Designing a minibinder against a carbamoyl phosphate synthase-like protein

The starting design is a helical minibinder of 92 residues, modelled with its third and fourth helices against a carbamoyl phosphate synthase-like protein from Corynebacterium glaucum, possibly a single domain of it. All structures and binding outcomes here are computational estimates, and none has been measured.

Target: MTTTNPTYAADQRPHLPVVVKPRVSRGGRGVEVVETQDRFTEITDPGLIVQEFAPGEEFCPQLFISPTTGETEVVVLHKTAMKEGRVGNAAAVERATDQAVADLARETASAIGLTGPLDMDIRYTEAGRPVLLEVNARFGANSEHAPEILAAFLEEVA

Starting binder: EGKVDYEELEKRVEELAKKIKEDPESDEKYEEIRDYVYEQLKKEKSKGGAIRMLILVYRIILRVLGEPDDYVMGRIQELLESWAEKVRELFR

In silico complex, binder last:
């Protein structure tokens, strides 16, 4: 039995929304953003954990780092269709200018020493600080909105 | 010689991407789109044109697949690498 689904006293509330997810997940499925106290009280599965939802906007910067020169191209994408109560839904993205997200993406790539195409997920915390959620060393599913990244790759390797 | 019919290319790429969406573990489906695009690349007259074609093809594939998982994205990466090598061979 896990203790990852905390019990709240009757006069206590989590700071909604919260993320409820399996302690052991399979490809990220089963993650729910819980927006209401009524819905939260329905969740009794001891295999789920509760964590504070970072309520800020989410971004998926796409990068290409030349393996030859180290030159880095970054296109910041903003997930504009992050719908309330829906997990993994990036129904719409748009290009964005956000220097803090771009800087975090570049710093992350440099610190890890990755080259080539990269896909990251970054979200703002409630305190207004961007935090890294995930790095994938490949083109991201949303890279269709950042054709510069594919172009940089093709100009390097073709 | 030949000239790329971009309306036909878009329709065919959409069809081939749908086959991948329906059976994403079939090597044959990835080989089919790989080879189709190879033949279209041979019709391009410049490296720039070939690169623009690949950007278009890639965007169509992702649009059809929606949110492909890591396995499918890895296979798409392999396709891009194969096509890039073909472009390099054609316009060396």

On the binder's third helix, I51, L54, I55 and Y58 cover a nonpolar target surface that includes L150, A151 and L154, while R59 and L62 meet target E144. On the fourth, D70, M73 and Q77 face the target loop around R138 and F139, and A84, V87 and R88 gather at the target's terminal A158. Each mutant is compared with the baseline, the best design so far. Substitutions always refer to the binder.

The mutant L62F/E67I is predicted to bind worse. F62 adds target A141 to its contact with E144, and I67, in the loop between the two helices, trades a hydrogen bond to the backbone of target A90 for packing on K83, N89 and A141. Meanwhile binder M73 and Q77 lose contacts along the target loop, perhaps because the newcomers crowd it.

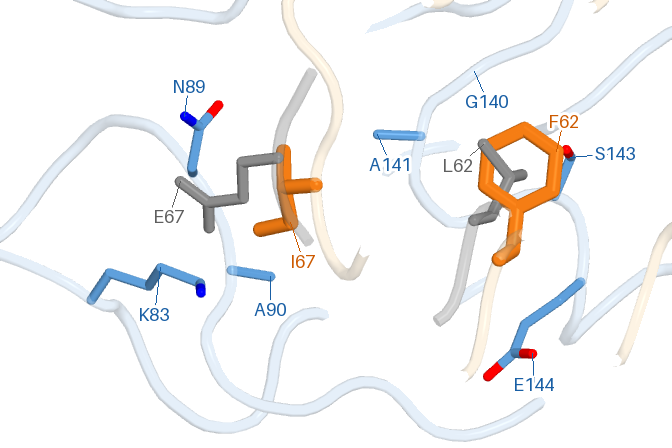
E67I and L62F near target K83, N89, A141 and E144, with old side chains gray, new ones orange and target residues blue. The close-ups each come from a single predicted structure, whose polar contacts are dashed; some don't hold up in repeat predictions, and the text doesn't count them.

Predicted affinity decreases sharply with K47V/I55F/R59K/M73K. The original residues touch target A158, L150, E144 and the R138 loop, respectively, but the mutant cannot be placed reliably on the target. Burying a lysine where methionine packed could be costly, though no single substitution can be blamed.

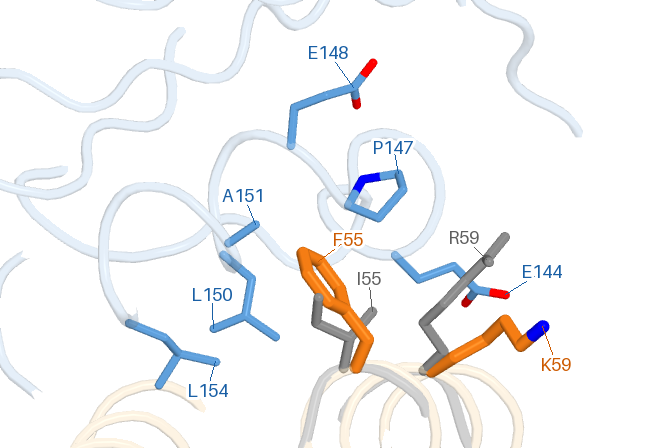
I55F and R59K near target E144, L150 and A151, with the mutant overlaid on the earlier design's pose.

L62Y/M73H leaves predicted binding about the same. Y62 shifts from target E144 to G140 and A141, while H73 retains R138 and G140 but releases F139 and A141. The tyrosine may cover some of what methionine vacates. Hydrogen bonds from binder Y58, E67 and Q77 vanish without a net penalty, and the baseline stays.

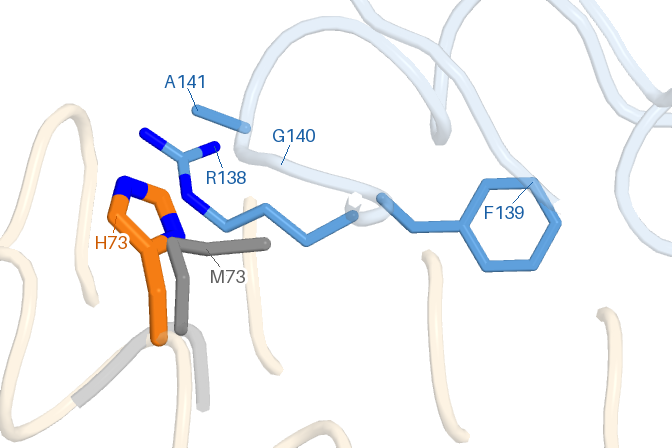
M73H beside target R138, F139, G140 and A141.

L54V/R88I is a poorer predicted binder. The shorter V54 still touches target L154, and I88 reaches V157 as well as A158, but binder M73 and A84 lose contact with G140 and A158, respectively. Valine and isoleucine branch close to the backbone and suit helices less well than the residues they replace, which may contribute.

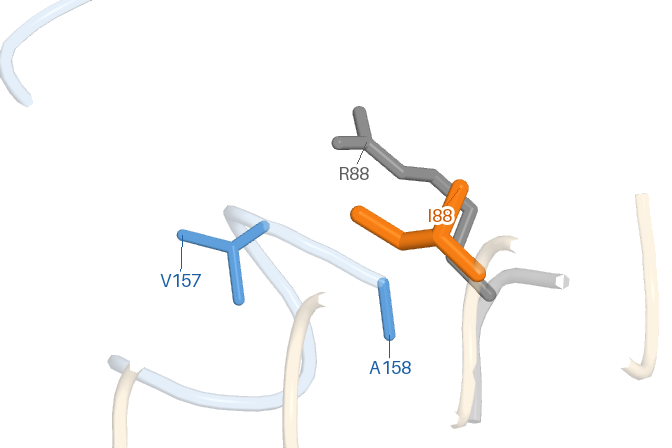
R88I beside target V157 and A158.

With I55E/L62K/E67Y/Q77V, the binder is less likely to bind, by the model. K62 gains a hydrogen bond to the backbone of target A141, and Y67 adds one to N142. However, E55 loses A151 and puts a charge against nonpolar L150, while V77 cannot hydrogen-bond to the F139 backbone. The new polar contacts apparently fail to cover these costs.

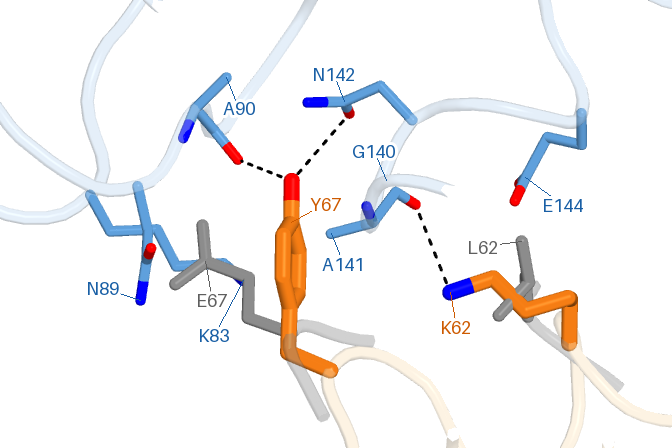
E67Y and L62K near target K83, N89, A141, N142 and E144.

R59H/L62Y/M73V/Q77I is predicted to bind much worse. H59 and I77 give up hydrogen bonds to the backbones of target E144 and F139. Y62 only grazes G140 and A141, and V73 keeps just R138 from the stretch that methionine covered. Since Y62 was tolerated alongside H73, the thinner coverage of the target loop is a plausible cause.

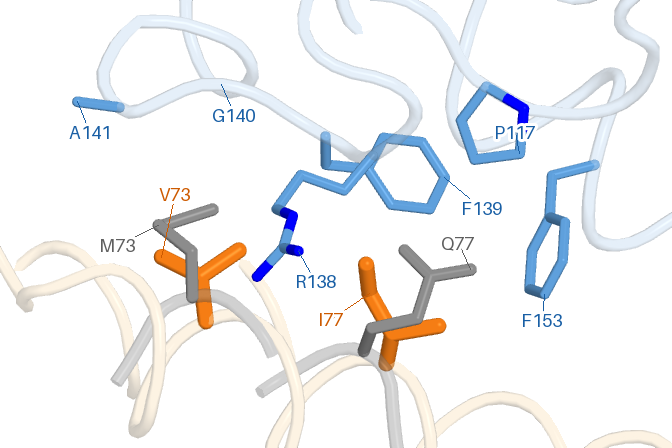
M73V and Q77I near target R138, F139, G140 and A141.

Predicted affinity is essentially unchanged by E67F/E81N. F67 replaces the hydrogen bond to target A90 with broad packing on K83, A90, A91, A141 and N142, while position 81 skims F153 before and after. Binder R59 gains a salt bridge with E144, but Q77 loses its hydrogen bond. Touching more residues brings no clear benefit, so the starting design remains the baseline.

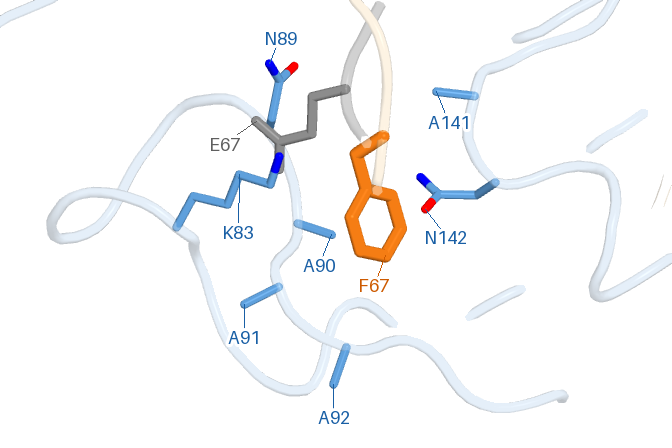
E67F among target K83, A90, A91, A141 and N142.

K11E/R59Q/E67D/G74N is a better predicted binder. The shorter acid D67 exchanges the A90 hydrogen bond for a salt bridge with target K83 and a hydrogen bond to N89. Q59 preserves arginine's hydrogen bond to the E144 backbone. N74 only brushes R138 but replaces a glycine, which may steady the helix, and position 11 lies off the interface. The credit cannot be divided, and all four substitutions enter the baseline.

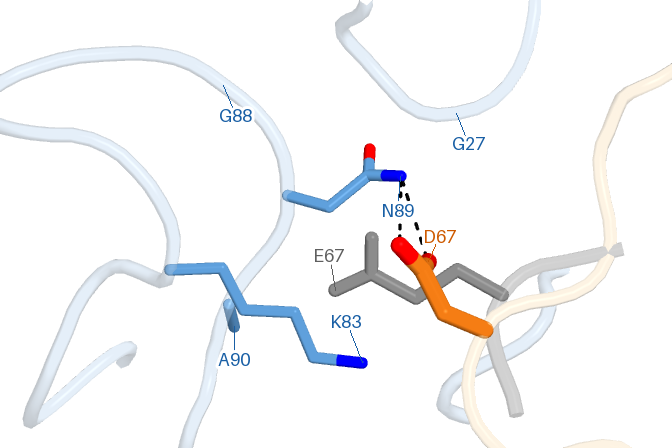
E67D near target K83, N89 and A90.

Predicted affinity increases with Y58F/E85L. Without the hydroxyl, F58 loses the hydrogen bond to target S143 and packs on F139 and L150. L85 meets target V157, where glutamate made no lasting contact. Binder I51, L62 and R63 also gain contacts, although P68 and L80 shed some. Both substitutions match nonpolar side chains to nonpolar surface, a likely source of the gain, and both are carried forward.

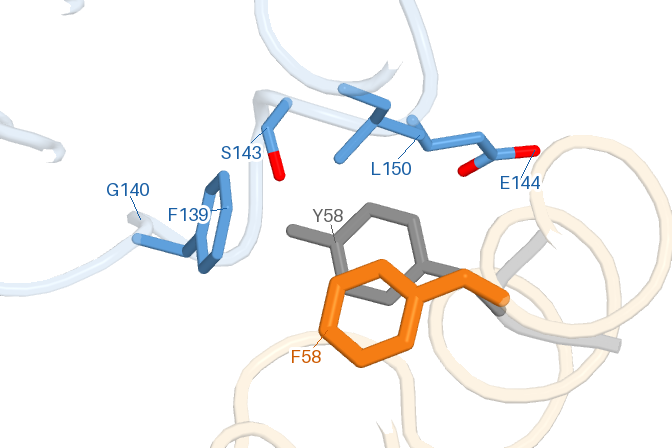
Y58F near target F139, S143 and L150.

The mutant Q59K/D67L/D70E/N74M is predicted to bind worse than this new baseline. K59 loses the hydrogen bond to the target E144 backbone, and L67 makes only glancing contacts where aspartate rested on N89. E70 keeps the salt bridge with R138, and M74 now packs on that arginine while binder M73 lets go of it. The added nonpolar side chains seem to offer little at this polar edge.

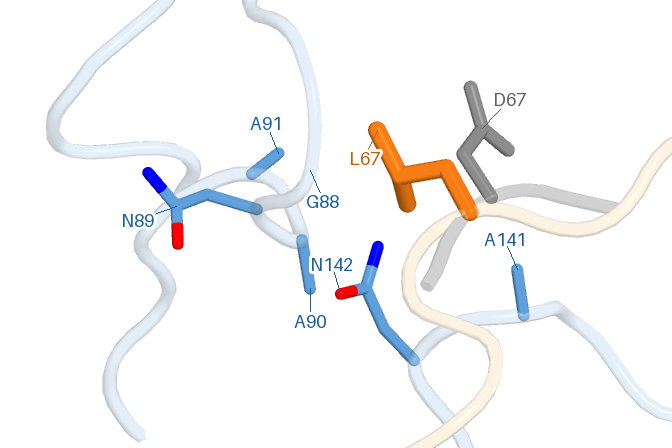
D67L near target N89, A90, A141 and N142.

M73T/A84W is far less likely to bind, by the model, and no dependable bound arrangement emerges. Threonine is probably too short to span target R138 through A141 as methionine does. Tryptophan may be too large for alanine's place against V157 and A158. Either could be responsible.

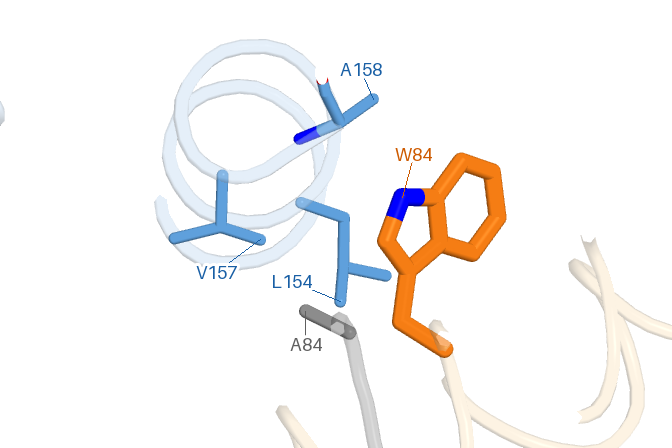
A84W near target L154, V157 and A158.

Predicted affinity decreases with K47I/R63Y/Q77N/A84V. I47 loses lysine's hydrogen bond to the backbone of target A158, and Y63 hardly reaches E144, on which arginine packed. N77 and V84 keep their predecessors' contacts. Elsewhere, binder M73 loses F139 and D70 approaches the like charge of target E134, so several small costs may add up.

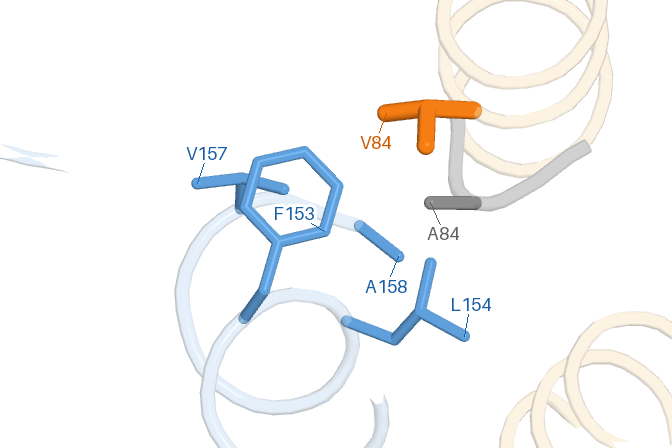
A84V near target F153, L154, V157 and A158.

R63E/D70Q/N74Q/R88F is a much poorer predicted binder. Neutral Q70 loses the salt bridge with target R138, and Q74 makes no lasting contact. E63 forms a backbone hydrogen bond with E144 but brings acid near acid. F88 still packs on A158, yet lacks arginine's hydrogen bond to the V157 backbone. Losing polar anchors at both ends of the fourth helix could explain the drop.

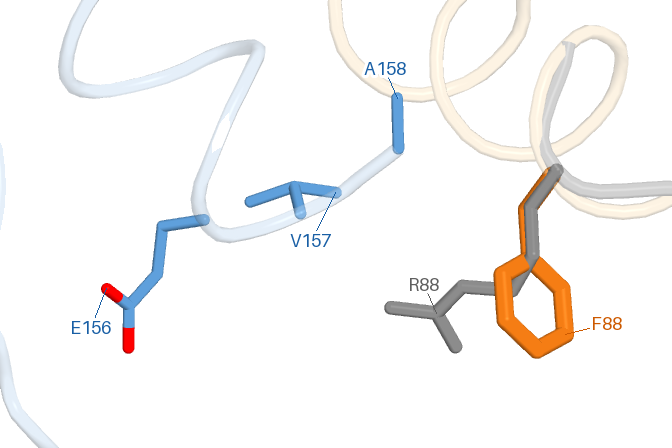
R88F beside target E156, V157 and A158.

I51L/Q59V is predicted to bind about as well as the baseline, and is not adopted. L51 touches target L154 and A158 more lightly than isoleucine, and V59 packs on E144 without a hydrogen bond. Binder I55 gains L154 and R63 forms a salt bridge with E144, possibly compensating. The hydrogen bond from position 59 thus appears dispensable here.

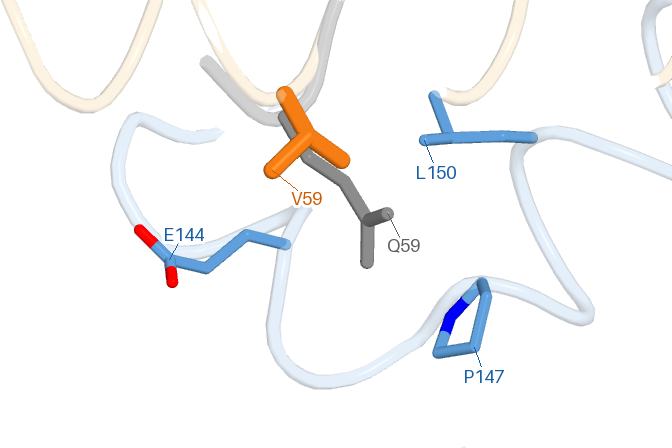
Q59V near target E144, P147 and L150.

With E1M/E7K/Q59R/S82A, predicted affinity decreases steeply. Only position 59 touches the target, where arginine packs on E144 without glutamine's hydrogen bond. Binder L80 also moves from target F153 and L154 to L150. The contacts do not explain so large a fall, since the starting design has R59 and the V59 mutant lacks the same bond.

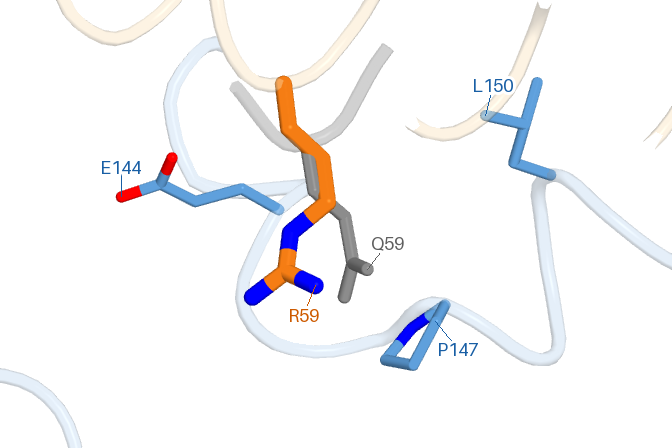
Q59R near target E144, P147 and L150.

L80F/A84L is predicted to bind much worse, and the model finds no convincing placement for it. In the baseline, L80 fits against target F139, F153 and L154, with A84 one helical turn away against V157 and A158. Enlarging both probably overfills this space, even though the new side chains remain nonpolar.

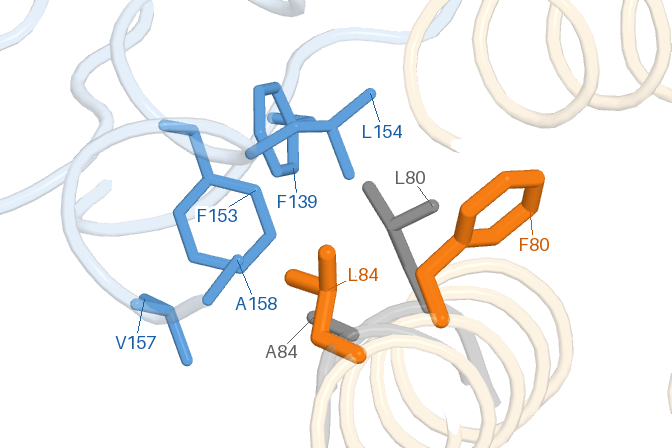
A84L and L80F near target F139, F153, L154, V157 and A158.

The best design overall carries K11E/Y58F/R59Q/E67D/G74N/E85L. It is predicted to bind much better than the start, and its interface is modelled with confidence.

Final binder: EGKVDYEELEERVEELAKKIKEDPESDEKYEEIRDYVYEQLKKEKSKGGAIRMLILVFQIILRVLGDPDDYVMNRIQELLESWALKVRELFR

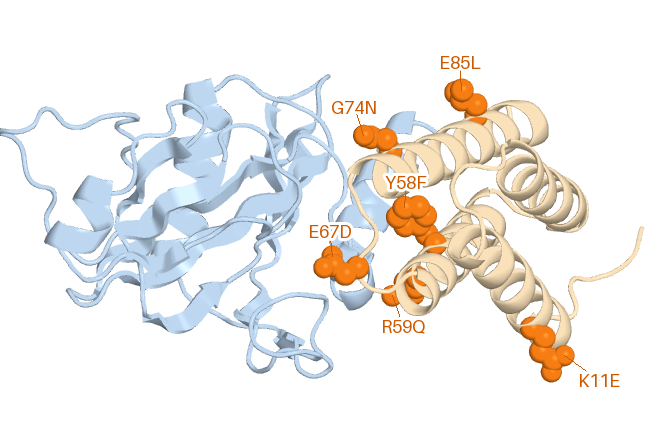
The final complex, with the target pale blue, the binder pale orange and side chains that differ from the start as orange spheres.

The predictions favor a closely fitted nonpolar center. Binder I51, L54, I55, F58 and L80 cover target F139, L150, A151, F153 and L154, and L85 extends that cover to V157. Position 84 does best as alanine, since every mutant enlarging it fares worse. Position 73 suits a long, uncharged side chain along target R138 through A141, with methionine preferred and histidine tolerated alongside Y62.

Around this center, the predictions favor polar partners: acidic D69 and D70 for target R26 and R138, and hydrogen bond donors K47, Q77 and R88 for the backbones of A158, F139 and V157. Q59 and R63 sit at target E144, and D67 rests on N89, although its salt bridge to K83 does not persist in the final model. Because substitutions were tested in groups, these preferences are inferences. They argue against extra bulk at 80 and 84, short branched or charged residues at 73, an acid at 55, and giving up the charge at 70.